Minibinder variants against RNA polymerase subunit Rpo5

Target, DNA-directed RNA polymerase subunit Rpo5 from Methanomicrobia (possibly a single domain of it): MSKFSLLDHELIPHHEIMDEDDLKTVLTHYNVEREQLPKLKVTDPIALEIGAEPGDVVKVIRKSQTAGEALYYRYVIG

Starting design, a minibinder of 84 residues: GYSEREKRLLMEYAISLIEQVAQMGQRGVMRSDYEQEKRDLRRFLEFLARNLSREELERIYERAVREVRLSSELRRLVREVLFQ

The two are predicted to dock like this:
Amino acid sequence: MSKFSLLDHELIPHHEIMDEDDLKTVLTHYNVEREQLPKLKVTDPIALEIGAEPGDVVKVIRKSQTAGEALYYRYVIG
Amino acid sequence: GYSEREKRLLMEYAISLIEQVAQMGQRGVMRSDYEQEKRDLRRFLEFLARNLSREELERIYERAVREVRLSSELRRLVREVLFQ
């Protein structure tokens, strides 16, 4: 764990826990509830690495050839 | 090579990524996002196929089938990439 980080791997996109205010904006924009988002188990190694807890939403930032960046959101469950 | 701990983390991430792509397919997300996610999944699974043993790849596939609701399309993609 201390020397190996999944987030340093070139094929693993950036993951970060969303601030609640930003999350509300995103959920309102897409007209969805956080529980409708794809799930991320709290035991997932990415969740452990970033310190995510059940109830958090994780933003995933991927490179996109068409839009520059693509954003995905995952709801952390327990 | 990777240590056993590192391999476990990579395998767990693989299952999580497969589940993410499966959920995107079920939810009717934008077509371009789904196709991009499938391409990213393929690239990661190709990396695993080059770096893990056949036995380890079989464990990933068996777990994916057991733990994730896979469409026929996604199951075929995962199997083909891991084993060919």

The site on the target has a largely nonpolar end, made of F4, L6, H9, L11 and I12, with P45 and I46 alongside. It continues past the charged residues D44, R74 and R62 to Q36, P38, K39 and the strand carrying L71 and Y72. The binder meets this surface mainly with helix 1, helix 2 and the loop between them. All structures and effects on binding described here are inferred by computation, and none has been measured.

The first round makes the edit L9→I in helix 1, and in a word, the predicted effect is neutral. Leucine lies against the target's F4 and L6, and isoleucine keeps both partners, although the binder's M24 loses touch with target Y72. The two side chains are equal in size and both nonpolar, so this spot seems indifferent to where the branch falls. L9 stays.

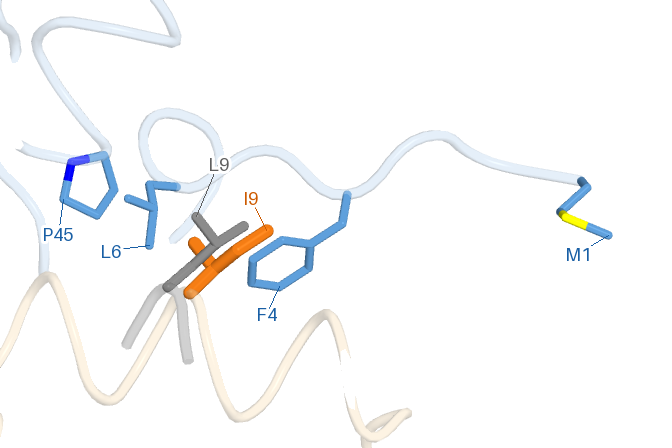
L9→I near target M1, F4, L6 and P45, with the old side chain in gray, the new one in orange and the target's residues in blue. In every panel, a dashed line is a polar contact in that particular model; the description keeps to bonds found in a majority of the models.

In the E6→L variant, also in helix 1, binding is predicted to be weaker than in the best design so far. Glutamate rests against the target's F4, and leucine might look like a natural partner for that ring, but the variant cannot be placed on the target with confidence. There are therefore no new contacts to explain the loss, and E6 is kept.

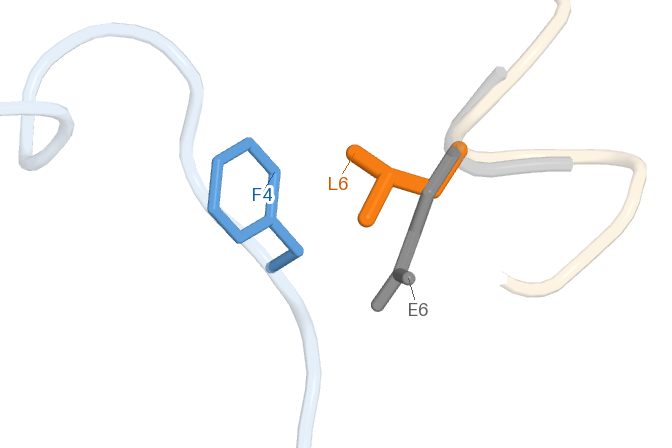
E6→L beside target F4.

The modelled affinity of D40→L, in helix 2, comes out behind that of the best design so far. Aspartate sits against the target's R62 and forms a salt bridge with it, while the leucine variant has no reliable bound arrangement. The edit removes a charge and adds bulk at once, and this round cannot tell which matters. It is dropped.

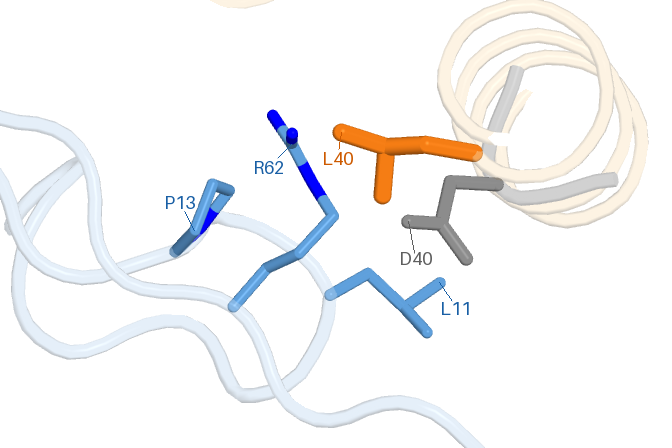
D40→L with target L11, P13 and R62.

R27→T, in the loop between the helices, leaves the binder's predicted hold on the target about as it was. Arginine hydrogen-bonds to the backbone of target Q36 and leans on P38, whereas the shorter threonine makes no lasting contact. Elsewhere, binder Q23 gains contact with target K39, and binder E37 fits less closely against target R62. The arginine's contacts appear to be worth little on balance, but nothing is gained, so R27 remains.

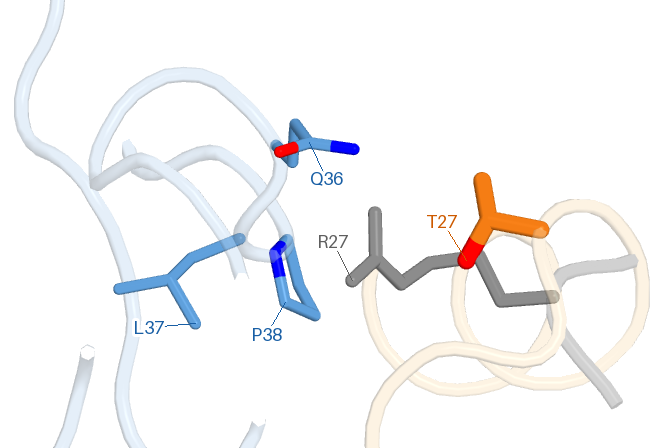
R27→T with target Q36, L37 and P38.

For Q20→A, in helix 1, the one-word prediction is better. Glutamine touches the target's R74 and hydrogen-bonds to it, and alanine keeps the touch without the bond. Binder Q23 now lies against target K39, and binder M24 and V29 reach target P38, while the bond from binder R27 to target Q36 and the close fit of binder E37 against target R62 are lost. A small side chain may let this end of the helix settle more snugly, which could outweigh an exposed hydrogen bond. A20 is carried forward.

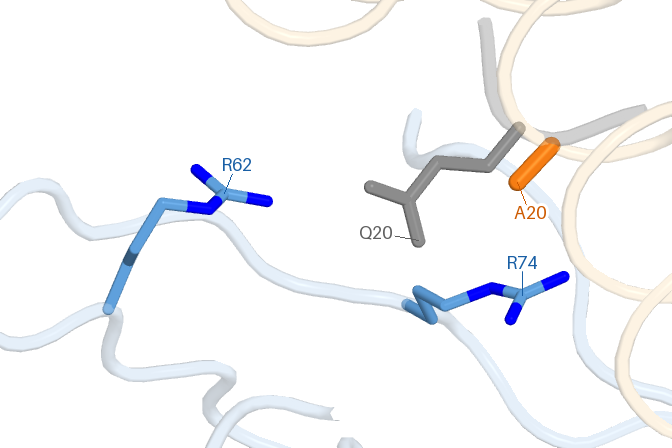
Q20→A with target R62 and R74.

With Q23→D, a turn further along helix 1, the computed bond with the target is weaker than in the best design so far. Glutamine lies across target P38 and K39 and hydrogen-bonds to the K39 backbone. Aspartate is shorter, has no amide to donate a hydrogen bond, and only grazes that stretch. The binder's loop suffers too: V29 leaves target P38, M30 loses a backbone hydrogen bond with target Q36, and R27 ends up near the like charge of target K39. Glutamine's reach and amide probably both count, and Q23 stays.

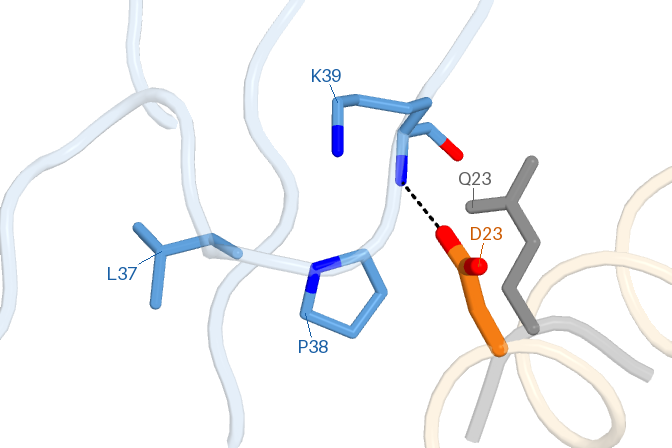
Q23→D with target L37, P38 and K39.

Set against the best design so far, the predicted affinity of S16→Y in helix 1 comes out about even. Serine hydrogen-bonds to target D44 and R74. Tyrosine keeps a bond to R74, trades D44 for target H15, and lays its ring against target L40, I46 and R74. Among the shifts around it, binder Y13 moves from target I46 to H15, binder M24 and V29 lose contacts, and binder E12 comes close to the negative charge of target D44. The gains and losses seem to cancel, and S16 is retained.

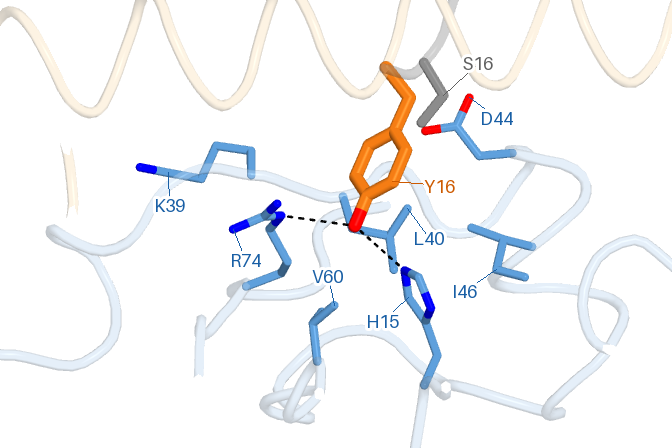
S16→Y among target H15, L40, D44, I46 and R74.

M24→F, late in helix 1, leaves the modelled hold looser than that of the best design so far. Both side chains contact target P38 and Y72, but with phenylalanine the binder's V29 comes away from P38 and its M30 loses the backbone bond to target Q36. A rigid ring may displace the neighbouring loop where a flexible methionine can accommodate it. M24 is kept.

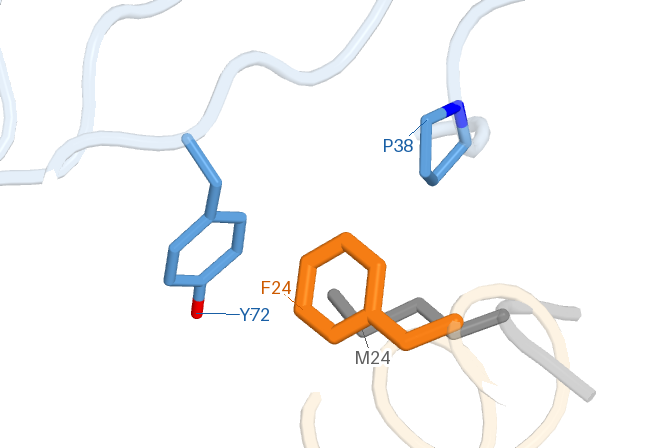
M24→F with target P38 and Y72.

Summed up in a word, the prediction for D33→N in helix 2 is better. Aspartate hardly reaches target L71, whereas asparagine hydrogen-bonds to its backbone. The two are nearly the same shape, so the likely cause is the amide, which can donate to a backbone carbonyl as a carboxylate cannot. The binder's loop also rearranges: V29 moves from target P38 to V32 and Q36, and M30 meets target Y72 while giving up its backbone bond to Q36. Binder M24 leaves target P38. N33 joins A20 in the best design so far.

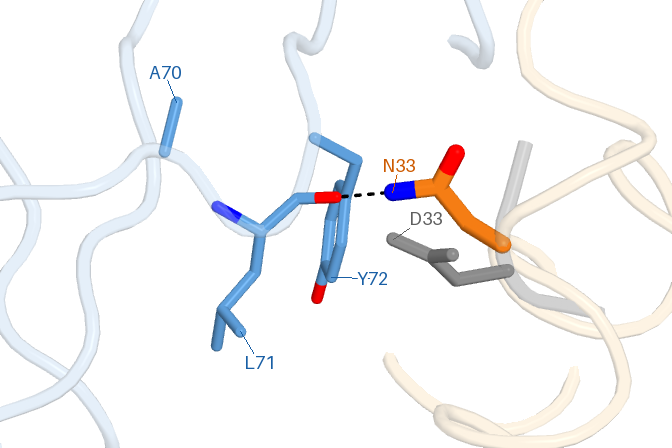
D33→N with target A70, L71 and Y72.

In the N33→M variant, binding is expected to be weaker than in the best design so far. Methionine cannot make the hydrogen bond to the target's L71 backbone and only brushes that residue. Binder D40 gains contact with target R62, but binder R43 also nears that positive charge, and binder V29 loses target Q36. Of the three residues tried here, the one that bonds to the backbone fares best, which supports the idea that this bond matters. N33 stays.

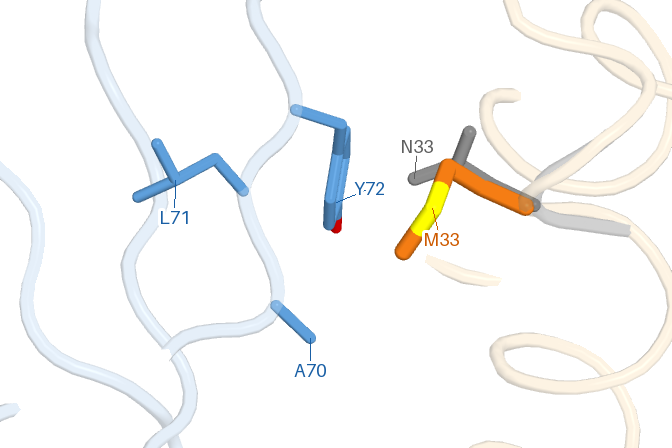
N33→M with target A70, L71 and Y72.

The computed affinity of V29→L, in the connecting loop, comes out level with the best design so far. Valine and leucine both rest on target V32 and Q36, and nothing else changes. The extra carbon apparently finds no further surface to cover, so V29 remains.

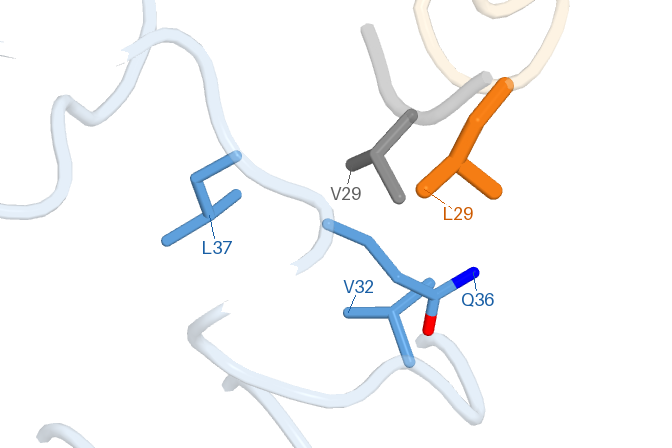
V29→L with target V32, Q36 and L37.

D40→A, in helix 2, leaves the predicted hold tighter than in the best design so far. By this stage the aspartate no longer has its starting salt bridge and makes only glancing contact with target R62 and L71. Alanine sits against R62, and the binder's E37, a turn away, now lies along that arginine, forms a salt bridge with it and hydrogen-bonds to target Y72. A small residue may give R62 room to pair with E37. That would also fit the poor result with the bulkier leucine, though leucine was tried on an earlier design. A40 is carried forward with A20 and N33.

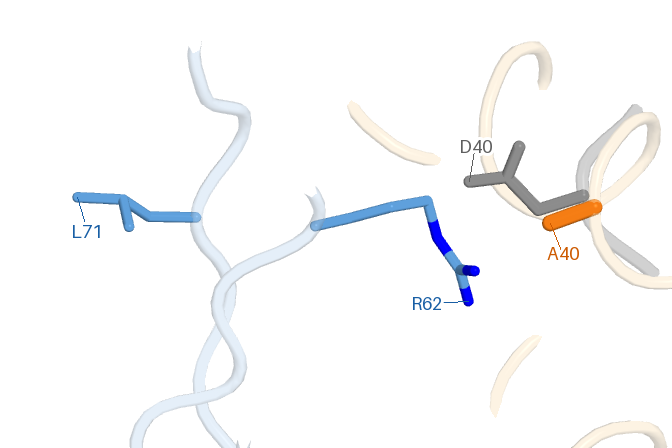
D40→A with target R62 and L71.

Put briefly, the prediction for F44→E in helix 2 is far worse. Phenylalanine covers the target's L11 and I12, while glutamate scarcely meets L11, and a new contact between binder L10 and target H9 does not make up for it. The edit probably uncovers a hydrophobic patch and puts a charge beside it, where shedding water is costly. F44 is kept.

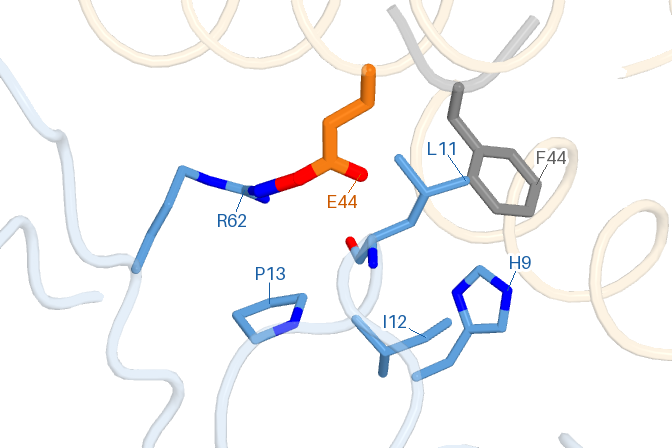
F44→E with target H9, L11, I12, P13 and R62.

With R8→E, in helix 1, the modelled bond is about as strong as in the best design so far. Neither residue has a persistent contact with the target, and the rest of the interface is unchanged. That is presumably why even a reversal of charge makes so little difference. R8 stays.

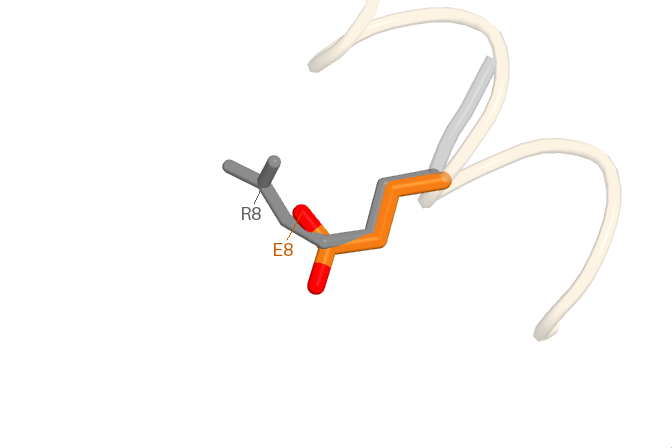
R8→E, with no target residue near enough to be drawn.

E6→L is tried again, now alongside A20, N33 and A40, and its predicted affinity comes out behind the best design so far. This time leucine can be seen contacting target F4, as glutamate does, while binder F44 loses target I12. The local contacts do not explain the result, but the same edit has now fallen short in two settings. E6 is retained.

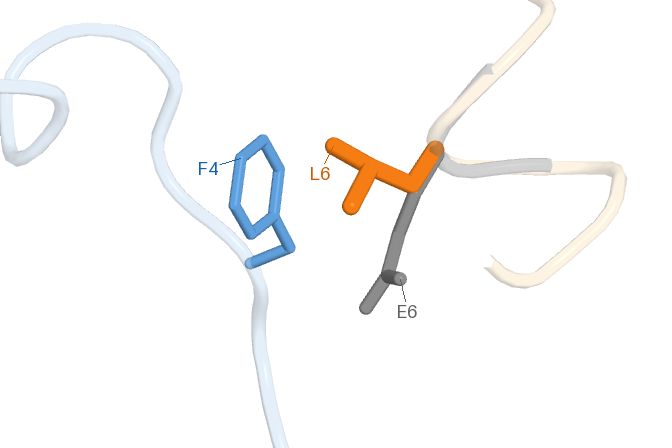
E6→L and the target's F4.

L10→A, in helix 1, loosens the computed hold relative to the best design so far. Leucine spans target F4 and L6, and alanine reaches only L6. The binder's Y2 and F47 pick up contact with target L6 as its L9 loses it. This reshuffling apparently cannot replace the nonpolar bulk that is removed, and L10 stays.

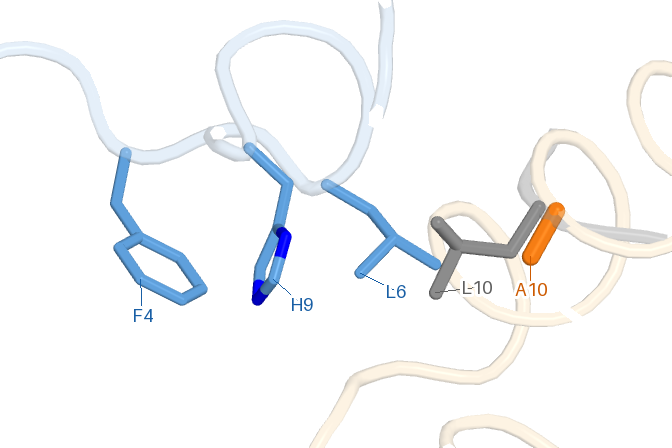
L10→A with target F4, L6 and H9.

For L10→N, at the same position, the short version of the prediction is far worse. Asparagine only skims target F4 and H9, in place of leucine's close fit with F4 and L6, and binder F44 slips off target I12. Asparagine is near leucine in size yet costs more than alanine, which suggests that a polar amide in this patch is more harmful than a gap. The edit is dropped.

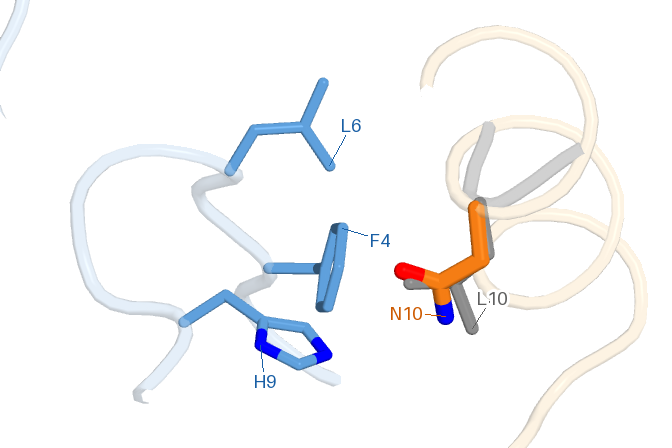
L10→N with target F4, L6 and H9.

In the Y13→M variant, in the middle of helix 1, binding is predicted to be much weaker than in the best design so far. Methionine touches the same target residues as tyrosine, I12 and I46, so the immediate partners do not account for the size of the loss. Further away, binder E6 and L9 both leave target F4, and binder E37 loses its hydrogen bond to target Y72. The broad, rigid ring may set how the binder sits on the whole site. Y13 is kept.

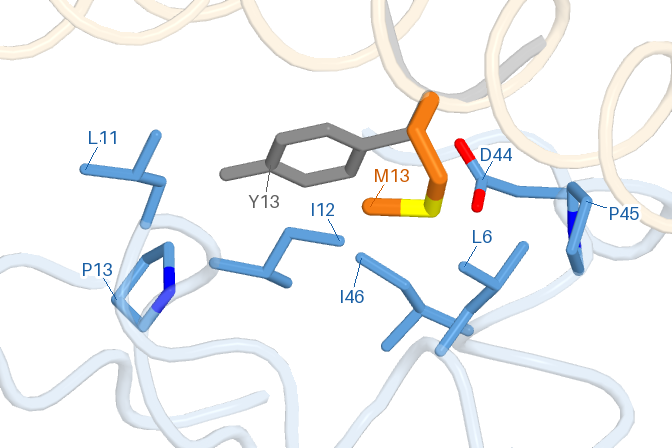
Y13→M among target L6, L11, I12, P45 and I46.

The best design overall carries Q20→A, D33→N and D40→A. It is predicted to bind far better than the start, and its interface is modelled with confidence.

Final design: GYSEREKRLLMEYAISLIEAVAQMGQRGVMRSNYEQEKRALRRFLEFLARNLSREELERIYERAVREVRLSSELRRLVREVLFQ

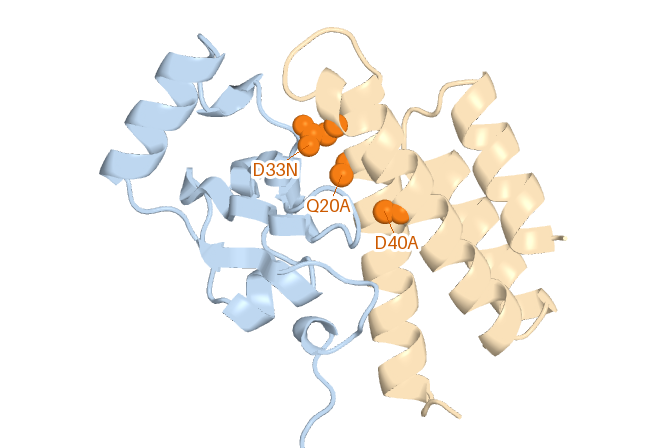
The whole final complex, with the target in pale blue, the binder in pale orange and the side chains that differ from the start as orange spheres.

The predictions favor a binder that covers the target's nonpolar patch with large hydrophobic side chains: leucine at 10 against target F4 and L6, tyrosine at 13 against target I12 and I46, and phenylalanine at 44 against target L11 and I12. The largest predicted losses come from asparagine at 10, methionine at 13 and glutamate at 44, and shrinking position 10 to alanine also costs. Added hydrophobicity is not favored everywhere, since glutamate does better than leucine at binder position 6.

Across the rest of the site, the predictions favor amides that reach the target's backbone, with binder Q23 bonding to K39 and binder N33 to L71. They also favor alanine at binder positions 20 and 40, near the target's R74 and R62, with binder E37 supplying the salt bridge to R62. They count against aspartate at 23 or 33, methionine at 33, leucine at 40, and phenylalanine in place of the flexible M24. Binder positions 8, 9, 16, 27 and 29 each accept the one alternative tried with little predicted change.